The starting design is a helical minibinder of 88 residues, and its modelled complex leaves it without a reliable position on the target. That target is homoarginine-6-hydroxylase 2-ODD-C23.2 from Arabidopsis thaliana. Nothing here is measured: all structures and all effects on binding are computed.

Target sequence: MVIYHRKVVFTYVRAKRFYHFLNIEMVTDFKSLLPVIDISPLLAKCDDFDMAEDAGVVEVVGKLDRACRDVGFFYVIGHGISDDLINKVKEMTHQFFELPYEEKLKIKITPTAGYRGYQRIGVNFTSGKQDMHEAIDCYREFKQGKHGDIGKVLEGPNQWPGNPQEYKDLMEKYIKLCTDLSRNILRGISLALGGSPYEFEGKMLRDPFWVMRIIGYPGVNQENVIGCGAHTDYGLLTLINQDDDKTALQVKNVDGDWIPAIPIPGSFICNIGDMLTILSNGVYQSTLHKVINNSPKYRVCVAFFYETNFEAEVEPLDIFKEKHPRKETSQVAKRVVYGQHLINKVLTTFANLVENS

Starting design: SEELIKQADWLLLNVSYLIFEARMLMEQGDLEEARRLLQEATELINKAQEIVDRALKLNPDSEEAKRLLEEVKKAIDVLEQLLEEIKN

Computed backbone of the complex, before any changes:
């Protein structure tokens, strides 16, 4: 018994369990649901020189193209990252956030820590509204001097929790796997845009920066608490690993409606960001999304942001300008310097954090 | 060291792109241009192999250099196969 309806959160979970029992393929492709993409055929071939010709890859590429042209959000299954690792990342993050406040403050964000570390509940704002979450901010580590004066503010190691003791090693393994997965998904997206597999691995893209936000949303006993205000992501691609038992993420579809991103166990939620919009010459649009908390349970979300090179000056790629020309005779291309934008956001966020503490 | 690994990785990426373009040209029947791209890719992969060999000599335990060596071997096999296919 499957019910399709605007109140999909409560009926979707029951319908999904019933759907698995009957092996019926009926629930996907409605406007209120995000696409589910099994990328295992892509991953099986992504390192092969003939990947573009593989029928399984062609099918995945078509699904990626449709998802990125429409909502810009999709679930990724068949990604090859073990359920054990995905769950352990969330379990250890829960353990850290359950520690006394004084223990969490031992790794607080400071300028001398490269603006890496813990942020307490209520110091973050999105579009002028207070975000009800706590977080650990992590960035790719790089050698002193590599990114000149601009990069100096982010120099130094990430501040990993010492409790749980295994946290650093676990997260560094997870980051490597997410980096490889994101690169491979971007090979599929490059094919979807009509390029070679490697268009997002060019000179200014092949040594990608990354950002990780490890987010805790406190339980609430009232409705519609803003966990994170509406925004788009800045980079290329985001992988979201979140707790499975509550829906809080909402995505704005092309019709302007907010739709729920219902957790699917064992999946990543994946979305495109602003730099991908620019690089694709506007073919793929980054998507507004927000977190609204209605649950008394503490909820963890680990967001991995796959970016450009730190020094990248981002503009539409020539091949995508050729494949997807704009109607206007002049290019309305904005050249964006990624690292400068990142540093400006880091400094602004920290200044606000200091003022609100 | 790390600089050699970055150089080899960059050369391998260019080889991968040249192979992709050559396969497209072969499907379109432009075998002369495809051959030119494959010959260029062969020159780049030979250079990449020299650089990876140097990186392994400096650090035999480098997992990145070992991965690059396997990619070089795979690319050489593919280039030999494609150049042979063009003869037909």
């Amino acid at each position: 018994m499957v019910i399709y309806h605007r109140k999909v959160v409560f009926t979707y979970v029951r319908a999904k369990r019933f759907y698995h029992f009957l092996n019926i393929e009926m629930v996907t492709d409605f406007k209120s649901l995000l696409p589910v993409i099994d990328i295992s055929p892509l991953l099986a071939k992504c390192d092969d020189f003939d990947m573009a010709e593989d029928a399984g890859v062609v099918e995945v590429v078509g699904k990626l193209d449709r998802a990125c042209r429409d909502v810009g959000f999709f679930y990724v299954i068949g990604h090859g990252i073990s359920d054990d690792l995905i769950n352990k990342v969330k379990e250890m993050t829960h353990q850290f956030f359950e520690l006394p406040y004084e223990e969490k403050l031992k790794i607080k964000i400071t300028p001398t820590a490269g603006y890496r570390g813990y942020q307490r509940i209520g110091v973050n704002f999105t579009s002028g509204k207070q975000d009800m979450h706590e977080a650990i901010d992590c960035y790719r580590e790089f050698k002193q001097g590599k990114h000149g004066d601009i990069g100096k503010v982010l120099e130094g190691p990430n501040q990993w929790p010492g409790n749980p003791q295994e946290y650093k090693d676990l997260m560094e393994k997870y980051i490597k796997l997410c980096t490889d997965l994101s690169r491979n998904i971007l090979r599929g997206i490059s094919l979807a845009l009509g390029g070679s597999p490697y268009e997002f691995e060019g000179k200014m893209l092949r040594d990608p920066f990354w950002v990780m936000r490890i987010i805790g949303y406190p339980g609430v006993n009232q409705e519609n608490v803003i966990g994170c205000g509406a925004h788009t992501d800045y980079g290329l691609l985001t992988l979201i690993n979140q707790d499975d038992d509550k829906t809080a993420l909402q995505v704005k579809n092309v019709d302007g409606d907010w739709i729920p991103a219902i957790p699917i166990p064992g999946s990543f939620i994946c979305n495109i960001g602003d730099m991908l919009t620019i690089l694709s010459n506007g073919v793929y649009q980054s998507t507004l999304h927000k977190v609204i908390n209605n649950s008394p349970k503490y909820r963890v979300c680990v967001a991995f942001f796959y970016e450009t090179n730190f020094e990248a000056e981002v503009e539409p790629l020539d091949i995508f300008k050729e494949k997807h020309p704009r109607k206007e005779t002049s290019q309305v291309a904005k050249r964006v310097v990624y690292g400068q934008h990142l540093i400006n956001k880091v400094l602004t966020t920290f200044a606000n954090l200091v003022e609100n503490s | 060291s790390e600089e050699l690994i970055k150089q080899a990785d960059w050369l391998l990426l260019n080889v991968s792109y040249l192979i992709f373009e050559a396969r497209m040209l072969m499907e379109q029947g432009d075998l002369e241009e495809a051959r030119r791209l494959l010959q260029e890719a062969t020159e780049l992969i030979n250079k990449a192999q020299e650089i990876v060999d140097r990186a392994l000599k400096l650090n035999p335990d480098s997992e990145e250099a070992k991965r690059l060596l396997e990619e070089v071997k795979k690319a050489i096999d593919v280039l030999e196969q494609l150049l042979e296919e063009i003869k037909n």

Each mutant is built on the best design so far, called the baseline, and compared with it. All mutations are in the binder.

## Mutant 1: Y17A

The predicted consequence of Y17A for complex formation is a loss. The mutation reduces a large aromatic side chain on binder helix 1 to a methyl group. This may remove surface useful for packing, but neither design docks reliably, so no specific contact explains the result. The starting design remains the baseline.

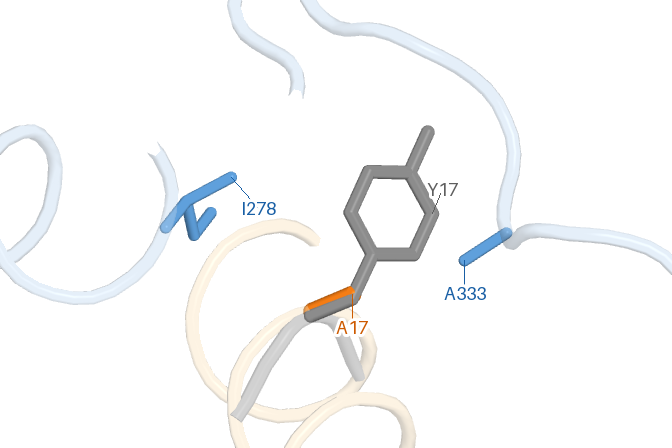
Y17A near target Ile278 and Ala333, with the old binder laid onto the new pose, the old side chain in gray, the new one in orange and target residues in blue. These views use one predicted model apiece and draw its polar contacts as dashes; the text follows the consensus of the predictions, so the two can differ.

## Mutant 2: K74Y

With K74Y, modelled binding to the target gets worse. A flexible, positively charged side chain on binder helix 3 gives way to a bulky aromatic one. The binder's placement is uncertain both before and after, which leaves the cause open. The baseline keeps Lys74.

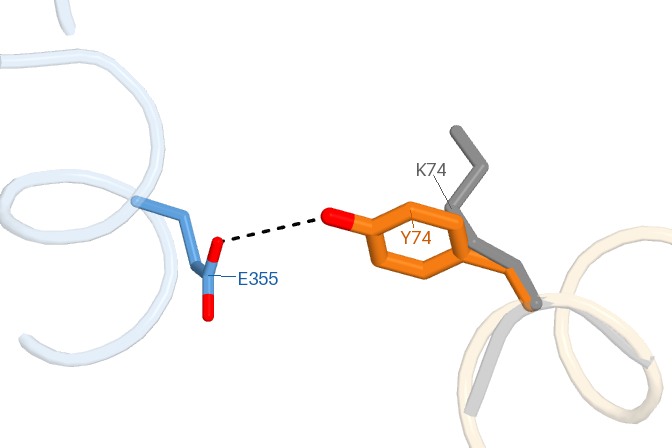
K74Y near target Glu355, with the old binder superimposed on the new pose.

## Mutant 3: N14V

The computed verdict on N14V is that it is detrimental. Valine lacks the hydrogen-bonding amide of Asn14 on binder helix 1, and its branched side chain is hydrophobic. Losing polarity here could matter, although the binder still has no settled position from which to judge. The mutation is dropped.

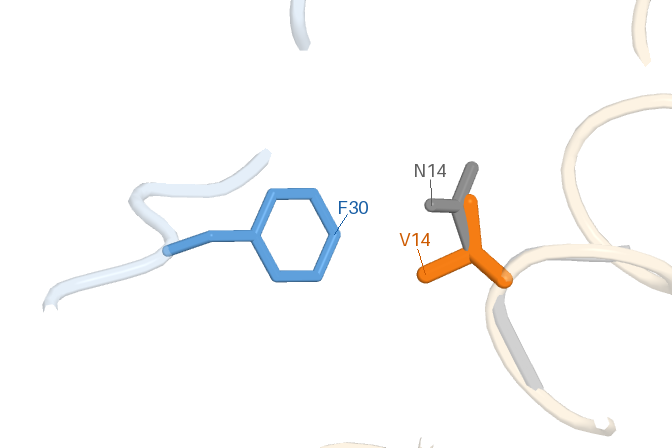
N14V near target Phe30, with the old binder overlaid on the new pose.

## Mutant 4: N14D

With N14D on the binder, predicted affinity rises far above the baseline. Whereas binder Asn14 has no identifiable partner, Asp14 forms a salt bridge with Arg206 in a target loop, and the complex now has a well-defined arrangement. Along the same helix, binder Ser16 lies against target Phe49 and Tyr198, and binder Tyr17 against target Ser196 and Tyr198.

Asparagine and aspartate are almost the same size, so the gain probably comes from the negative charge, which may fix helix 1 in place by pairing with the arginine. N14D becomes the baseline.

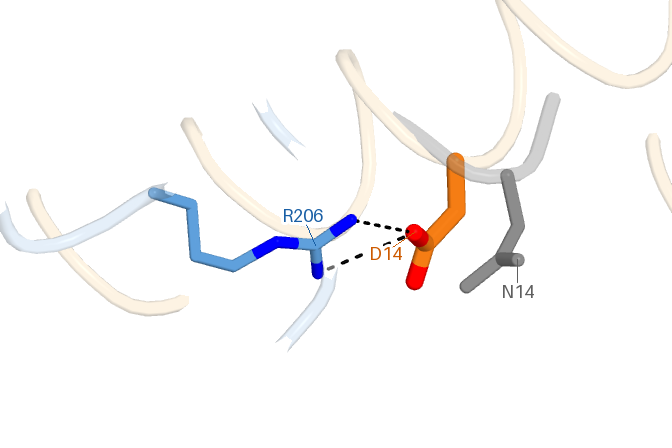
N14D shown with target Arg206.

## Mutant 5: Y17I

The Y17I mutant is expected to bind slightly more weakly than the baseline. Binder Tyr17 rests against target Ser196 and Tyr198, while the smaller isoleucine reaches only Tyr198.

Elsewhere, binder Glu3, Lys6 and Glu64 gain salt bridges to target Lys143, Asp207 and Lys176, respectively, and binder Glu27 no longer sits near the like-charged target Glu53. These apparently favorable changes bring no net benefit, which suggests that the broad ring is worth more than the added charge pairs. The baseline keeps Tyr17.

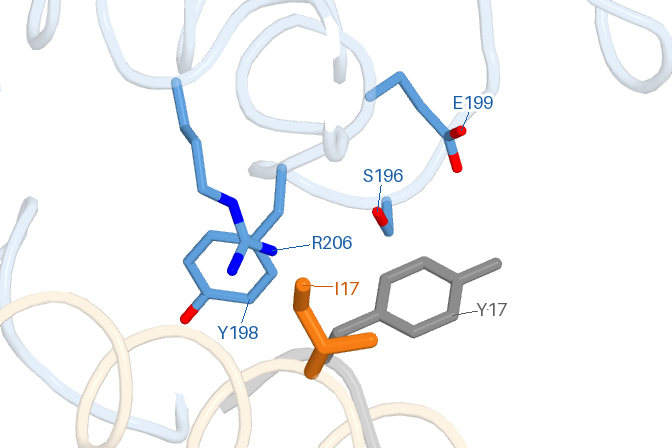
Y17I among target Ser196, Tyr198, Glu199 and Arg206.

## Mutant 6: S16L

For S16L, the modelled effect on complex formation is a large loss. The small binder Ser16 fits against target Phe49 and Tyr198, but with leucine the binder can no longer be placed reliably. A branched, wholly nonpolar side chain may fit poorly beside these rings, though there is no dependable structure to confirm a clash. The baseline is unchanged.

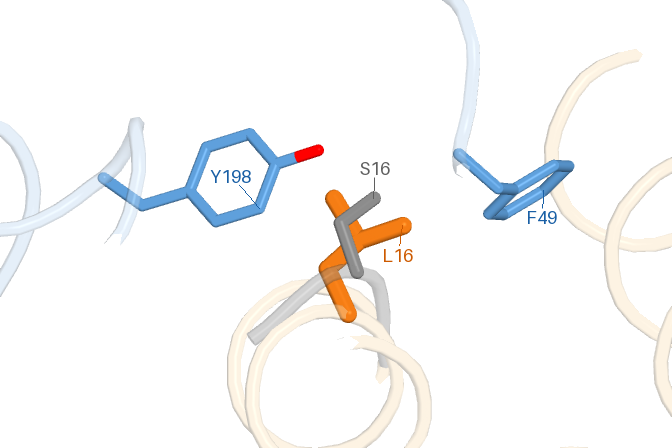
S16L beside target Phe49 and Tyr198.

## Mutant 7: S16Q

When it comes to S16Q, predicted binding gets worse. Binder Gln16 touches target Phe49 and Tyr198, just as serine does. The site therefore seems able to hold a longer polar side chain, and the contacts do not explain the decline. The mutation is not carried forward.

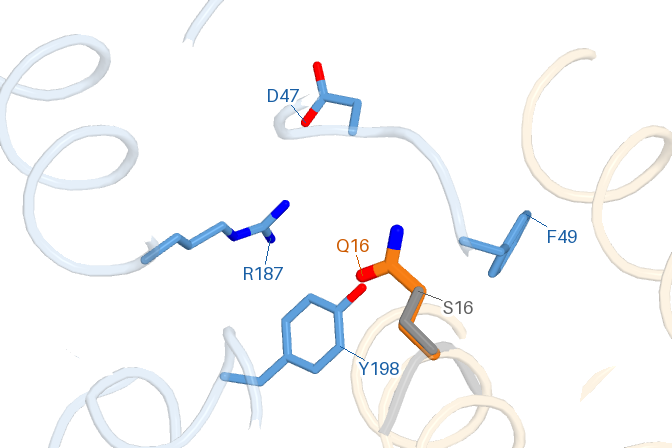
S16Q with target Asp47, Phe49, Arg187 and Tyr198.

## Mutant 8: S16K

The S16K mutation is computed to be beneficial. Binder Lys16 preserves the packing against target Phe49 and Tyr198, although it brings a positive charge close to target Arg187.

That proximity would ordinarily be a cost, so the contacts alone do not account for the gain. One possibility is that lysine's slender chain lies along the rings while its charged tip is attracted to nearby target Asp47, a combination that serine, leucine and glutamine cannot offer. The baseline now carries N14D + S16K.

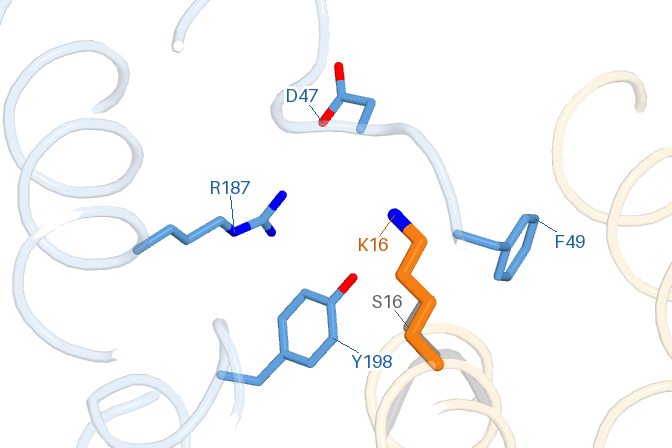
S16K with target Asp47, Phe49, Arg187 and Tyr198.

## Mutant 9: W10Y + L13A

With W10Y + L13A, predicted affinity falls far below the baseline. Binder Tyr10 retains the contacts that tryptophan makes with target Arg206 and Asp207, and adds a hydrogen bond to Asp207. Binder Leu13 nestles against target Tyr198, Glu201 and Arg206, whereas alanine loses Tyr198 and only grazes the other two.

Binder Lys6 leaves the vicinity of target Arg140 and pairs with target Asp207, binder Lys74 pairs with target Asp48, and binder Phe20 meets target Gly195. These additions evidently do not compensate. Reduced nonpolar bulk on helix 1 is a plausible cause, but the effects of the two mutations cannot be separated. Neither is kept.

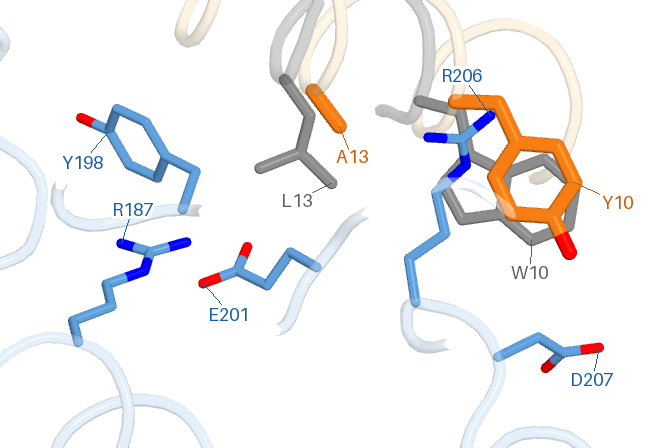
W10Y + L13A with target Arg187, Tyr198, Glu201, Arg206 and Asp207.

## Mutant 10: Y17H + V78M

The Y17H + V78M mutant is expected to bind about on par with the baseline. Binder His17 keeps a ring against target Tyr198 and replaces tyrosine's packing on target Ser196 with a hydrogen bond. On helix 3, binder Met78 contacts target Phe49, as valine does.

Binder Phe20 gains contact with target Phe10 and Ala52, and binder Glu21 with target Arg6. Meanwhile, binder Leu13 and Lys16 lose contact with target Arg206 and Phe49, respectively, and binder Lys6 moves away from target Lys146. The mutations may each be neutral or may offset one another. The baseline stays as it is.

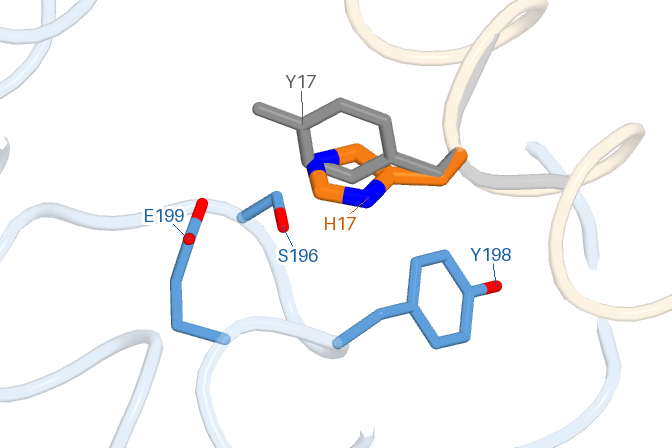
Y17H near target Ser196, Tyr198 and Glu199, with the old binder laid onto the new pose.

## Mutant 11: L13V + E21Y

The predicted consequence of L13V + E21Y for complex formation is a gain. Binder Val13 gives up leucine's contact with target Arg206 but still sits against Tyr198 and Glu201. Binder Glu21 has no consistent partner, whereas Tyr21 lies against target Ser196 and Ile319 and forms hydrogen bonds to the Ser196 backbone and to Glu199.

In addition, binder Lys16 gains a hydrogen bond to the backbone of target Asp47, binder Tyr17 loses contact with target Ser196, and binder Lys6 is no longer near target Lys146. Tyrosine plausibly suits this patch because it offers a ring and a hydrogen-bond donor where glutamate would present a negative charge to an acidic residue. Neither mutation is tested alone, however, so the credit belongs to the pair. Both join the baseline.

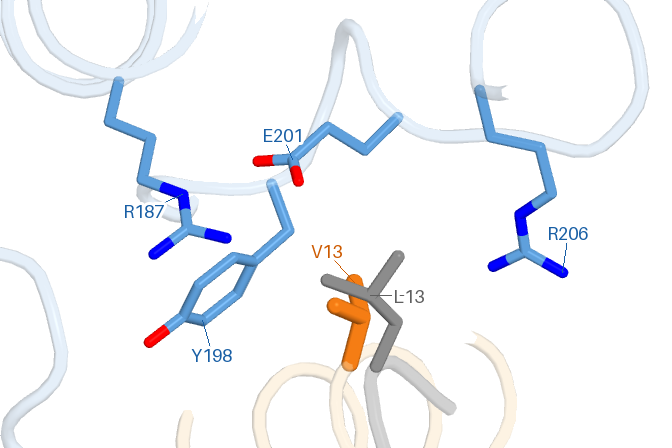
L13V with target Arg187, Tyr198, Glu201 and Arg206.

## Mutant 12: K6E

With K6E, modelled binding stays about where it is. Lys6 on binder helix 1 lies near the positive target Arg140, and its replacement lies near the negative target Asp207. Reversing the charge appears to exchange one repulsion for another on this mixed surface. The baseline keeps Lys6.

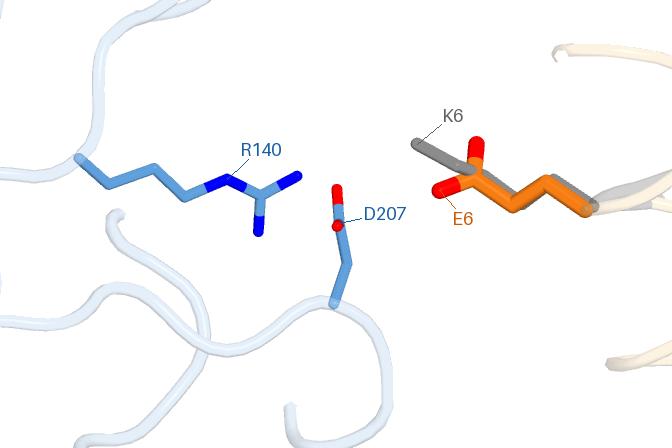
K6E with target Arg140 and Asp207.

## Mutant 13: L12S

The computed effect of L12S is inconsequential. Neither leucine nor serine at this helix 1 position makes lasting contact with the target, which probably explains the tolerance. Binder Lys6 approaches target Lys146 and binder Tyr21 loses contact with target Ile319, without an evident net cost. The mutation is not adopted.

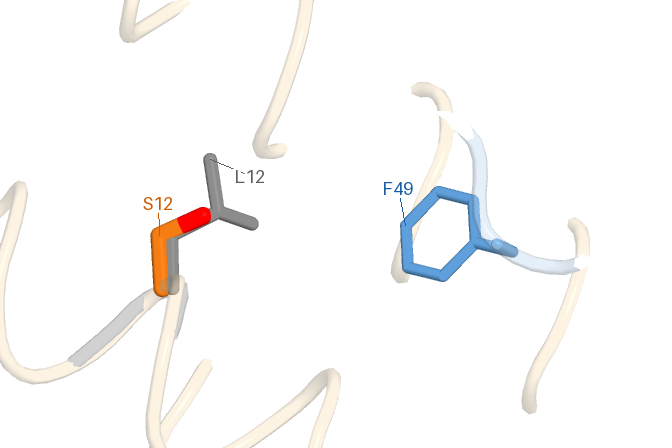
L12S shown with target Phe49.

## Mutant 14: K74V

With K74V on the binder, predicted affinity roughly matches the baseline. Binder Lys74 only brushes target Phe49, while Val74 settles against it, but binder Val78 loses its own contact with that ring. Binder Arg23 also trades a hydrogen bond to the Phe49 backbone for a salt bridge with target Glu53. The contacts seem to be redistributed with little net effect, and the baseline is retained.

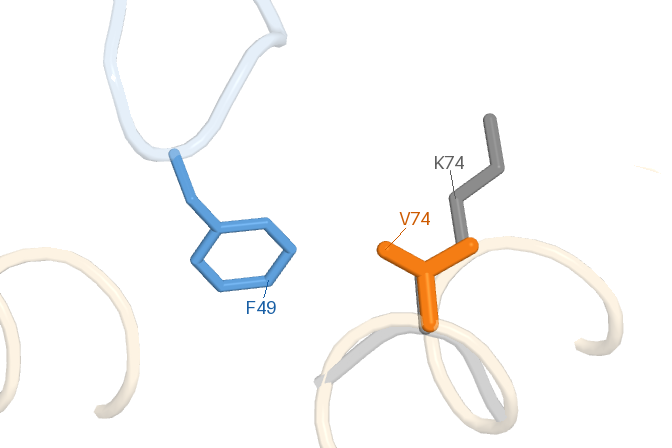
K74V beside target Phe49.

## The best design and what the target favors

The best design is mutant 11, which carries L13V + N14D + S16K + E21Y. It has a well-defined modelled interface and is predicted to bind far better than the starting design.

Final sequence: SEELIKQADWLLVDVKYLIFYARMLMEQGDLEEARRLLQEATELINKAQEIVDRALKLNPDSEEAKRLLEEVKKAIDVLEQLLEEIKN

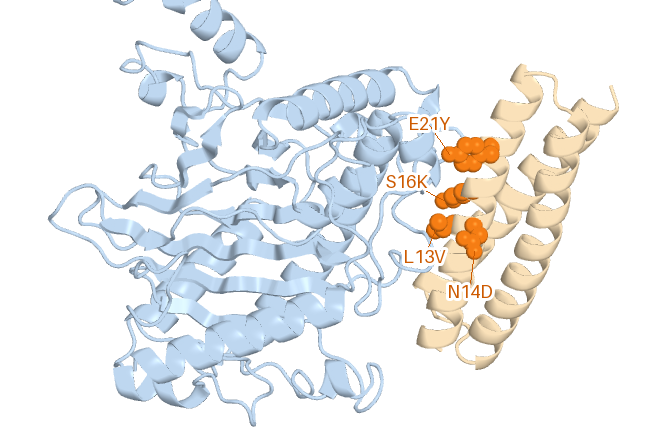
The whole final complex, with the target in pale blue, the binder in pale orange and the side chains that differ from the start as orange spheres.

The predictions favor a binder that lays helix 1 across a site made mostly of target loops. The clearest preference is for aspartate at binder position 14, opposite target Arg206. At binder position 16, lysine does best of the residues tried, lying against target Phe49 and Tyr198 and reaching the Asp47 backbone.

Around these polar contacts, the predictions favor aromatic and aliphatic packing. Binder Trp10 covers target Arg206 and Asp207, binder Tyr17 meets target Tyr198, and the binder pair Val13 and Tyr21 combines contact at target Tyr198 and Glu201 with hydrogen bonds at Ser196 and Glu199. Binder Phe20 lies over target Gly195 to Pro197, while binder Ile19, Arg23, Ala75 and Val78 surround target Phe49, although no mutant isolates their contributions.

The changes to avoid in the binder, according to the predictions, are asparagine or valine at 14, leucine or glutamine at 16, and shrinking positions 10 and 13 together. Removing the ring at 17 is also disfavored, though only slightly for isoleucine, as is tyrosine at 74 in the starting design. Charge reversal at 6, serine at 12 and valine at 74 offer no predicted advantage.